# A minibinder for [ribosomal protein bS18]-alanine N-acetyltransferase

The target was [ribosomal protein bS18]-alanine N-acetyltransferase from Bacilli.

Target sequence: MEIKSAECSKYSLTELSDLLFELLEATYVQSPWSEKYLMTDLEATTSHYLLAFERGRLIGMLAFSRLMDELEITNLAVHPEFQGQGIATKLLTELSAFPGQLFLEVRASNHAARHCYEKFGFKIYHTRKNYYDKPLEDALLMRKEQF

Starting binder: GLQGVLIMLRLFKEKYGEYYDLYYNQIAGISPEIAAAVEEMEKSEYEDALDYSFEEIEDLVAEDYSQLSQDERNLVNKILRAYQRQQEKDEENR

Modelled complex:
């Protein structure tokens, strides 16, 4: 398994968008991002992507937005066939050197993801009402300080 | 409409314009209509909200969530978090 930034990958933005959307569709019952949204995010100057490959296959991704000393994790996905192998943790660990605050949000009902983030050092600091739809659900906002 | 979302985005532009500019292409790419509406807002439409707490801004946006597409909701939530963070820094630096 190899982790690369999108900037170091051999793929064009269109190729990356196709691969990433395929991963999102395989990982989620309903992809949280449309192909259109994904392309706009790939083009955004604040957005960065870490890609996990296994034998040339894209099997995981970590999308994040960076603004000065702040980093927001916006999407973390591992292909179902490769879940339970510590890939999400390895992707998160790539952010351990970032000197600043890390942020994310998670469905209040998603106890597995909350446990994973808490083990990585994130703590809940805020609740945002009706953040998620289908179903309507509050988000728990989590942060980690890395100084 | 989306008046709460438009007010939030316009306040972000007014208070943190350099950060708003970083998101502008994404806003316009997702909804040219929202981007145009933010740019065309009259001062009288948002000036009373300039002194709102983040909780008040969050409540305005929350009222509009059911009207947003998935893409718009993803974008609005991304920006709302950036806004919260800049406002928290301003309050800490007093």
């Amino acid at each position: 398994m190899e982790i690369k930034s999108a900037e170091c990958s051999k793929y064009s933005l269109t190729e990356l968008s196709d691969l990433l959307f395929e991963l999102l569709e395989a990982t989620y019952v309903q992809s949280p991002w449309s192909e259109k949204y994904l392309m706009t995010d790939l083009e955004a100057t604040t957005s960065h992507y870490l890609l996990a490959f296994e034998r040339g296959r894209l099997i995981g991704m970590l999308a994040f937005s960076r603004l000065m000393d702040e980093l927001e994790i916006t999407n973390l996905a591992v292909h179902p066939e490769f879940q339970g192998q510590g890939i999400a943790t390895k992707l998160l660990t790539e952010l351990s050197a970032f000197p600043g605050q890390l942020f994310l949000e998670v469905r209040a009902s998603n106890h597995a993801a909350r446990h994973c983030y808490e083990k990585f050092g994130f703590k809940i600091y805020h609740t945002r009402k009706n953040y998620y739809d289908k179903p309507l659900e509050d988000a728990l906002l989590m942060r980690k300080e890395q100084f | 409409g989306l008046q709460g979302v438009l007010i939030m985005l316009r306040l972000f532009k007014e208070k943190y314009g350099e950060y708003y500019d970083l998101y502008y292409n994404q806003i316009a790419g997702i909804s040219p209509e929202i981007a145009a509406a933010v740019e065309e807002m009259e001062k009288s439409e948002y000036e009373d909200a300039l002194d709102y707490s983040f909780e008040e801004i969050e409540d305005l946006v929350a009222e509009d969530y059911s009207q947003l597409s998935q893409d718009e909701r993803n974008l609005v939530n991304k920006i709302l978090r950036a806004y919260q963070r800049q406002q928290e820094k301003d309050e800490e630096n007093r």

All structures were computed, and the binding outcomes were predictions drawn from them, not measurements.

## Helix 6 and its polar partners

Trial 1 made N77L+K78P+R81E in binder helix 6. N77 had hydrogen-bonded to the backbone of target Y131, K78 had formed a salt bridge with target D41, and R81 had paired with target E72 and E105. So edited, the binder was predicted to bind far less strongly than the starting design, which remained the baseline. No reliable binding pose emerged. Proline probably disrupted the helix, and glutamate may have repelled the target's acids.

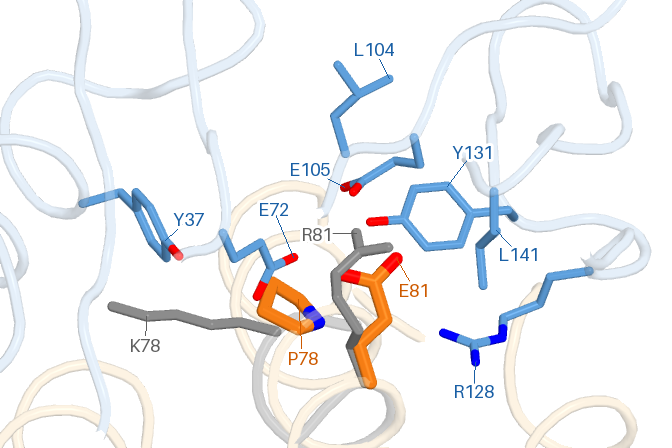
R81E and K78P, laid onto the earlier pose, with old side chains gray, new ones orange, and target residues including E72, E105 and Y131 blue. These views use one predicted model apiece and draw its polar contacts as dashes; some don't hold up in repeat predictions, and the text doesn't count them.

Trial 2 tested R73P+K89L. R73 had hydrogen-bonded to the target backbone at N130 and Y131, while K89 had paired with target D69 and E70. In the model, the variant looked like a much worse binder than the baseline. Its placement was uncertain; a helical proline, lost salt bridges or both could have been responsible.

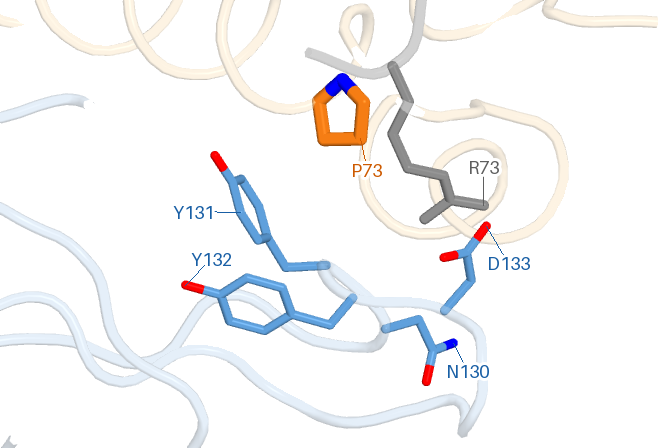
R73P with target N130, Y131, Y132 and D133.

Trial 3 combined D71Y+N74S+N77W. The original residues had hydrogen-bonded, respectively, to the target's S34, P32 backbone and Y131 backbone. The variant's predicted binding fell far short of the baseline. Y71 lay against target W33 and Y37, and W77 reached target E105, R128 and L141, but S74 only grazed target Y131. The binder shifted and lost hydrogen bonds elsewhere, perhaps to accommodate the bulky rings.

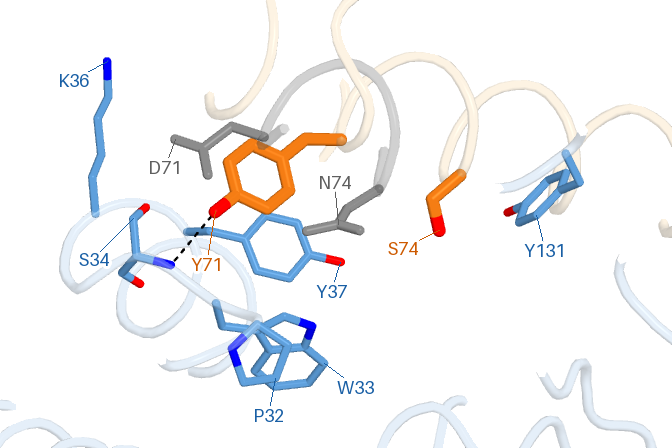
D71Y and N74S with target P32, W33, S34, Y37 and Y131.

Trial 4 made K78R alone, changing the lysine paired with target D41. The substitution rendered the binder more potent in predicted binding, and the variant became the baseline. R78 kept the salt bridge and added a hydrogen bond to target S65. Arginine's longer reach and broad charged group probably suited this polar patch.

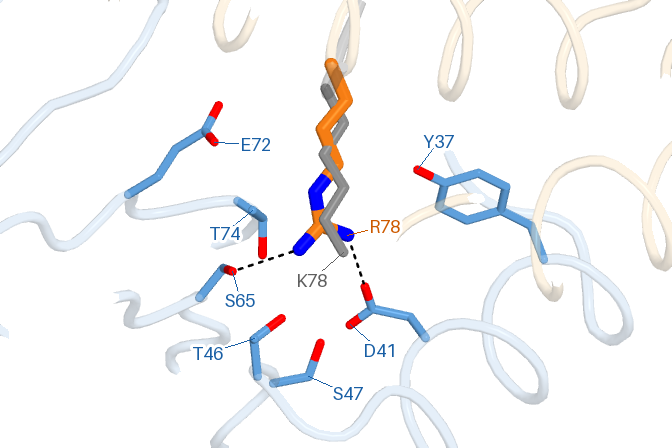
K78R with target Y37, D41, S65 and T74.

## Contacts across helices 2, 5 and 6

Trial 5 tested E58Q+N74Q. E58, in helix 5, had hydrogen-bonded to target H126 and paired with target R128; N74 had touched target P32 and Y37. With these substitutions, the binder was expected to bind far less strongly than the baseline. Q58 hardly reached target R128, Q74 bonded instead to target W33 and the T74 backbone, and binder R78 lost target S65. Either the missing charge or the rearranged hydrogen bonds could have mattered.

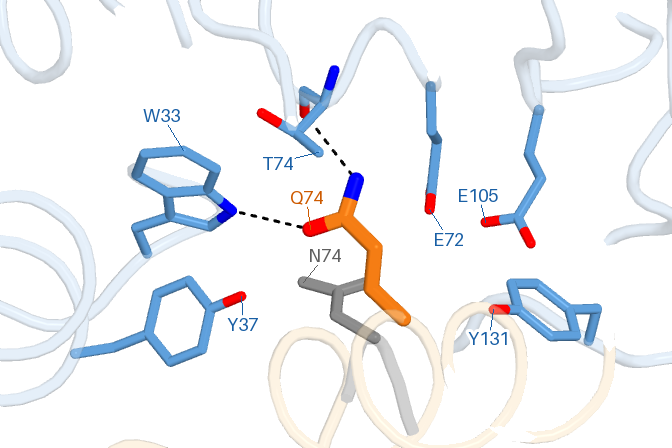
N74Q with target W33, Y37 and T74, the old binder laid onto the new pose.

Trial 6 introduced I30D+K89P. I30, in helix 2, had rested against target Y37, and K89 had paired with target E70. The modelled variant looked like a far worse binder than the baseline. It could not be placed reliably. A charge at a hydrophobic contact and a proline in helix 6 were both plausible causes.

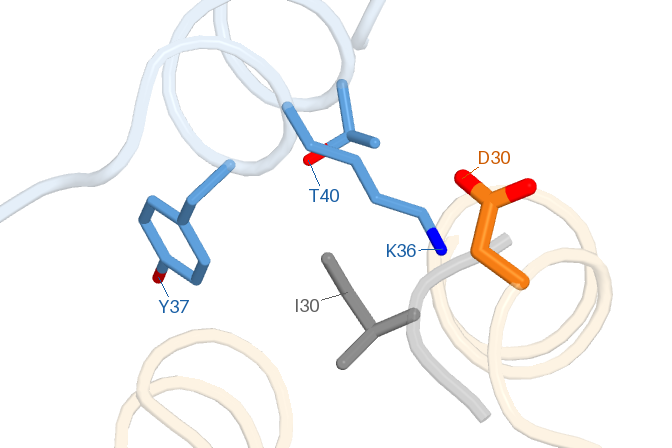
I30D, laid onto the earlier pose, with target K36, Y37 and T40.

Trial 7 made L2I+N74F. L2, in a loop, had no lasting target contact; N74 had bonded to the target's P32 backbone and touched its Y37. The variant's predicted binding roughly paralleled the baseline, and neither substitution was kept. F74 settled against target W33, Y37 and T74, so aromatic packing may have offset the lost hydrogen bond.

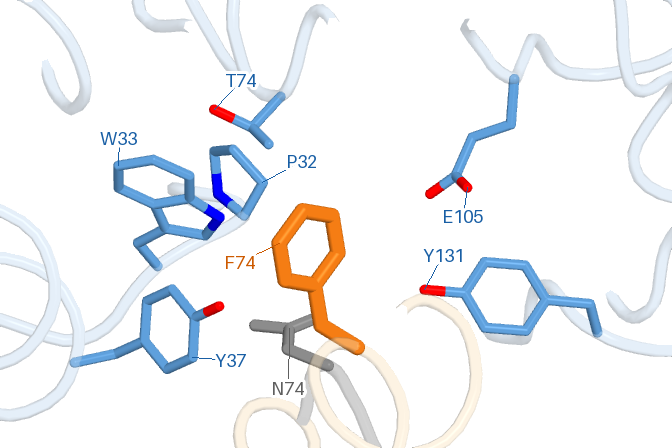
N74F with target P32, W33, Y37 and T74.

Trial 8 tested R73F+Q84T. R73 had contacted target N130, Y131 and D133, and Q84, farther along helix 6, had hydrogen-bonded to target R128. The pair left predicted binding about as potent as the baseline's and was not retained. F73 leaned on target Y131, while T84 made no persistent contact. Ring packing possibly compensated for the lost polar contacts, or these had contributed little.

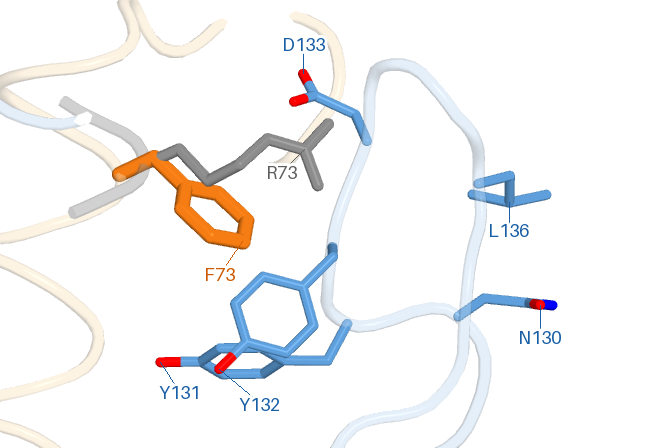
R73F with target N130, Y131 and D133.

Trial 9 combined Q26M+A82L. Q26, in helix 2, had hydrogen-bonded to target T40; A82, in helix 6, had no regular target partner. Thus edited, the binder was predicted to bind more strongly, and it became the baseline. M26 lay across target Y37, T40 and D41, L82 reached target L67, and binder Y23 gained a hydrogen bond to target S65. Broader nonpolar packing probably helped, though this trial did not separate the substitutions.

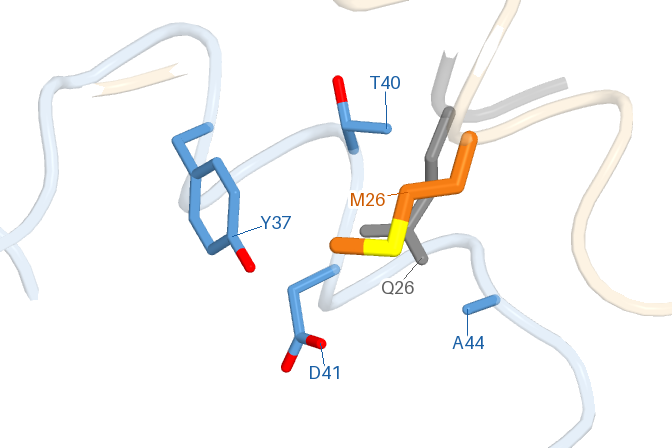
Q26M with target Y37, T40, D41 and A44.

Trial 10 made E63A at a helix 5 position without stable target contact. The modelled variant looked like neither a better nor a worse binder than the baseline and was set aside. A63 also stayed clear of the target, which likely explained the indifference.

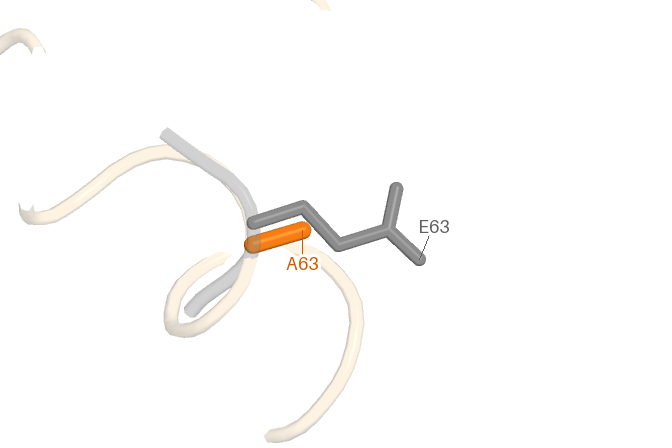
E63A, with no target residue close enough to be drawn.

Trial 11 introduced D71L+R73F+K89H. D71 had touched target S34 and Y37, R73 the target loop around Y131, and K89 target D69 and E70. The variant's computed binding greatly underperformed the baseline. No dependable pose was found. Because R73F had been tolerated alongside Q84T, suspicion fell on the loss of D71's hydrogen bond or K89's positive charge.

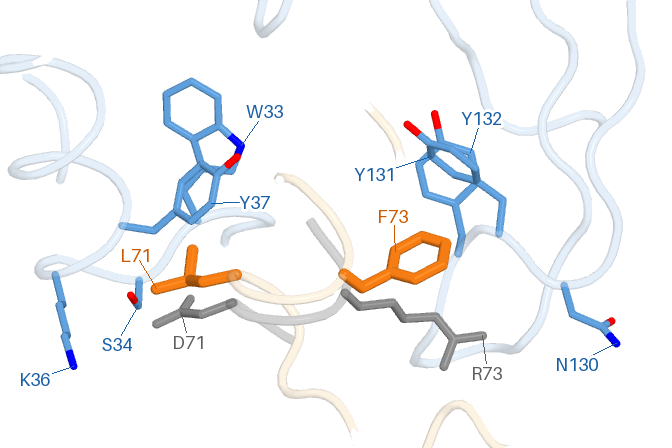
R73F and D71L, laid onto the earlier pose, with target S34, Y37, N130 and Y131.

## The surfaces around target Y131 and T40

Trial 12 tested N77S+Q84K. N77 had rested on target Y131, and Q84 had hydrogen-bonded to target R128. The substitutions rendered the binder less potent than the baseline in predicted binding. S77 still touched target Y131 and bonded to target E105 and R128, whereas K84 found no steady partner. Since threonine had been tolerated at binder position 84, lysine's positive charge near target R128 was a possible liability.

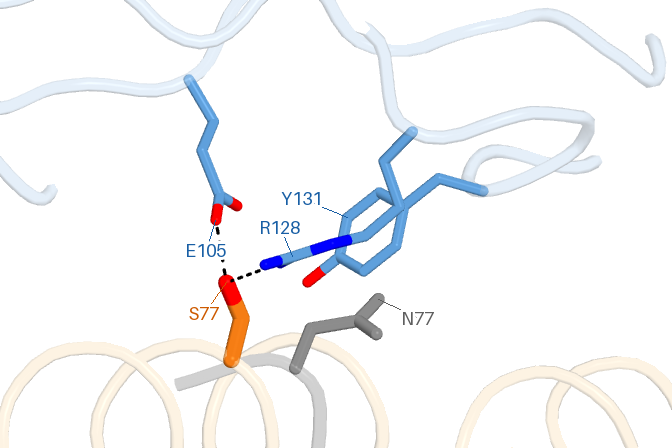
N77S with target E105, R128 and Y131.

Trial 13 made M41L+N77S. Binder M41 lay in a loop without lasting target contact, while N77 had touched target Y131. With this pair, the binder was expected to bind about as strongly, so the baseline stood. L41 remained unengaged, and S77 bonded to target E105. Binder Q70 and R73 lost hydrogen bonds to the target backbone, perhaps cancelling that gain.

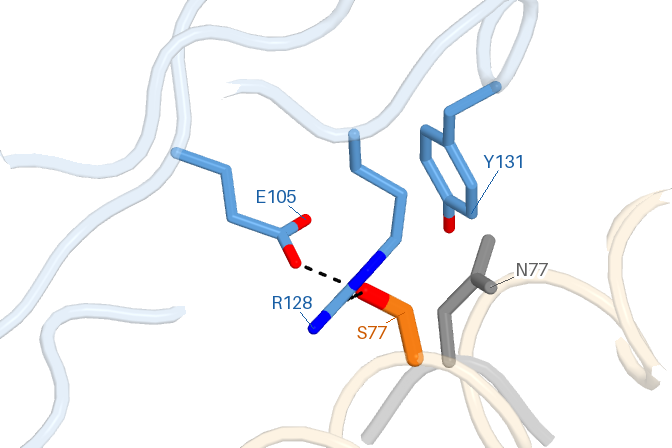
N77S beside target E105, R128 and Y131.

Trial 14 combined L11V+M26Q. L11, in helix 1, had no consistent target contact; M26 had covered target Y37, T40 and D41. In the model, the variant looked like a worse binder than the baseline. Q26 regained its hydrogen bond to target T40 but lacked the wider packing. As V11 stayed outside the interface, this suggested that methionine had contributed in trial 9.

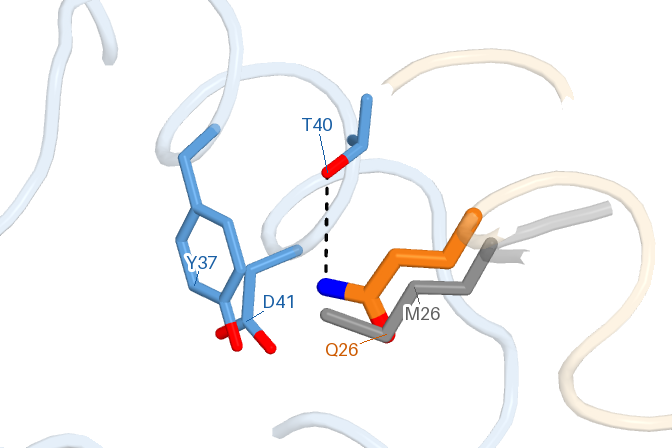
M26Q with target Y37, T40 and D41.

Trial 15 introduced R10K+N25S+N77S. Neither R10, in helix 1, nor N25, in helix 2, had steadily contacted the target; N77 had lain against target Y131. The variant's predicted binding outperformed the baseline, and all three substitutions were kept. S77 bonded to target E105 and R128, S25 brushed target T40, and K10 remained unengaged. Those same serine bonds had appeared in trial 12, so the contacts did not clearly explain the gain.

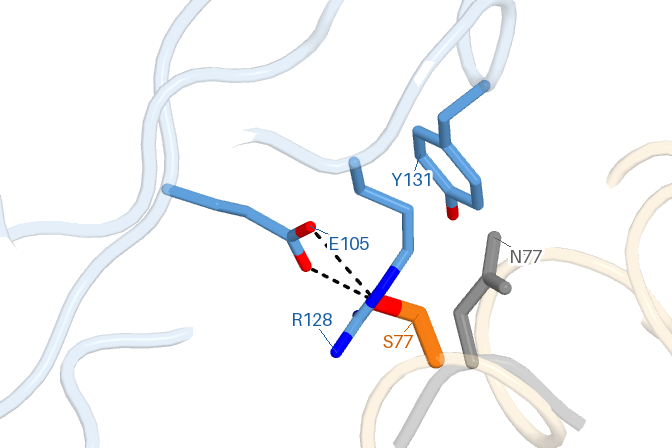
N77S near target E105, R128 and Y131.

## The interface as a whole

The best design came from trial 15, carried R10K+N25S+Q26M+N77S+K78R+A82L, and was predicted to bind far better than the start, with a confidently modelled interface.

Final binder: GLQGVLIMLKLFKEKYGEYYDLYYSMIAGISPEIAAAVEEMEKSEYEDALDYSFEEIEDLVAEDYSQLSQDERNLVSRILRLYQRQQEKDEENR

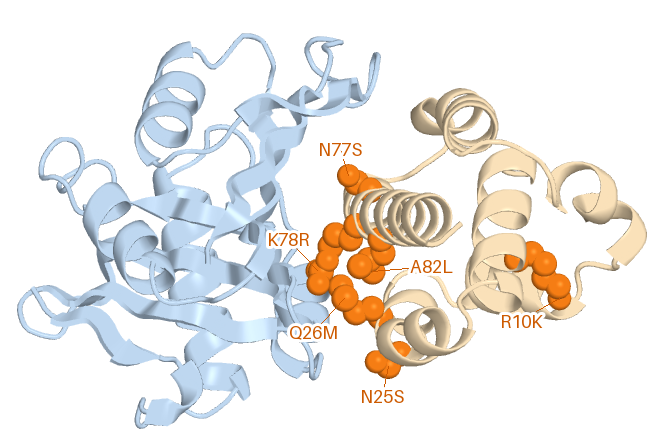
The final complex, with the target pale blue, the binder pale orange, and side chains differing from the start as orange spheres.

The predictions favored an interface carried by binder helices 2 and 6. Helix 6 supplied positive side chains: R78 for target D41, R81 and R85 for the acidic patch around target E70, and K89 for target D69 and E70. Only arginine at 78 was shown to help on its own. Nonpolar side chains appeared to suit binder positions 26 and 30, against target Y37 and T40, and position 82, against target L67.

Elsewhere, the favored design retained acidic E58 opposite target R128 and D71 at target S34, with a small polar serine at binder position 77, although their individual value remained unresolved. Phenylalanine was tolerated at binder positions 73 and 74 without evident gain. The predictions disfavored combinations that put proline in helix 6, acids at binder positions 30 or 81, bulky rings at both 71 and 77, or lysine at 84, as well as those that removed the charge at 58 or 89.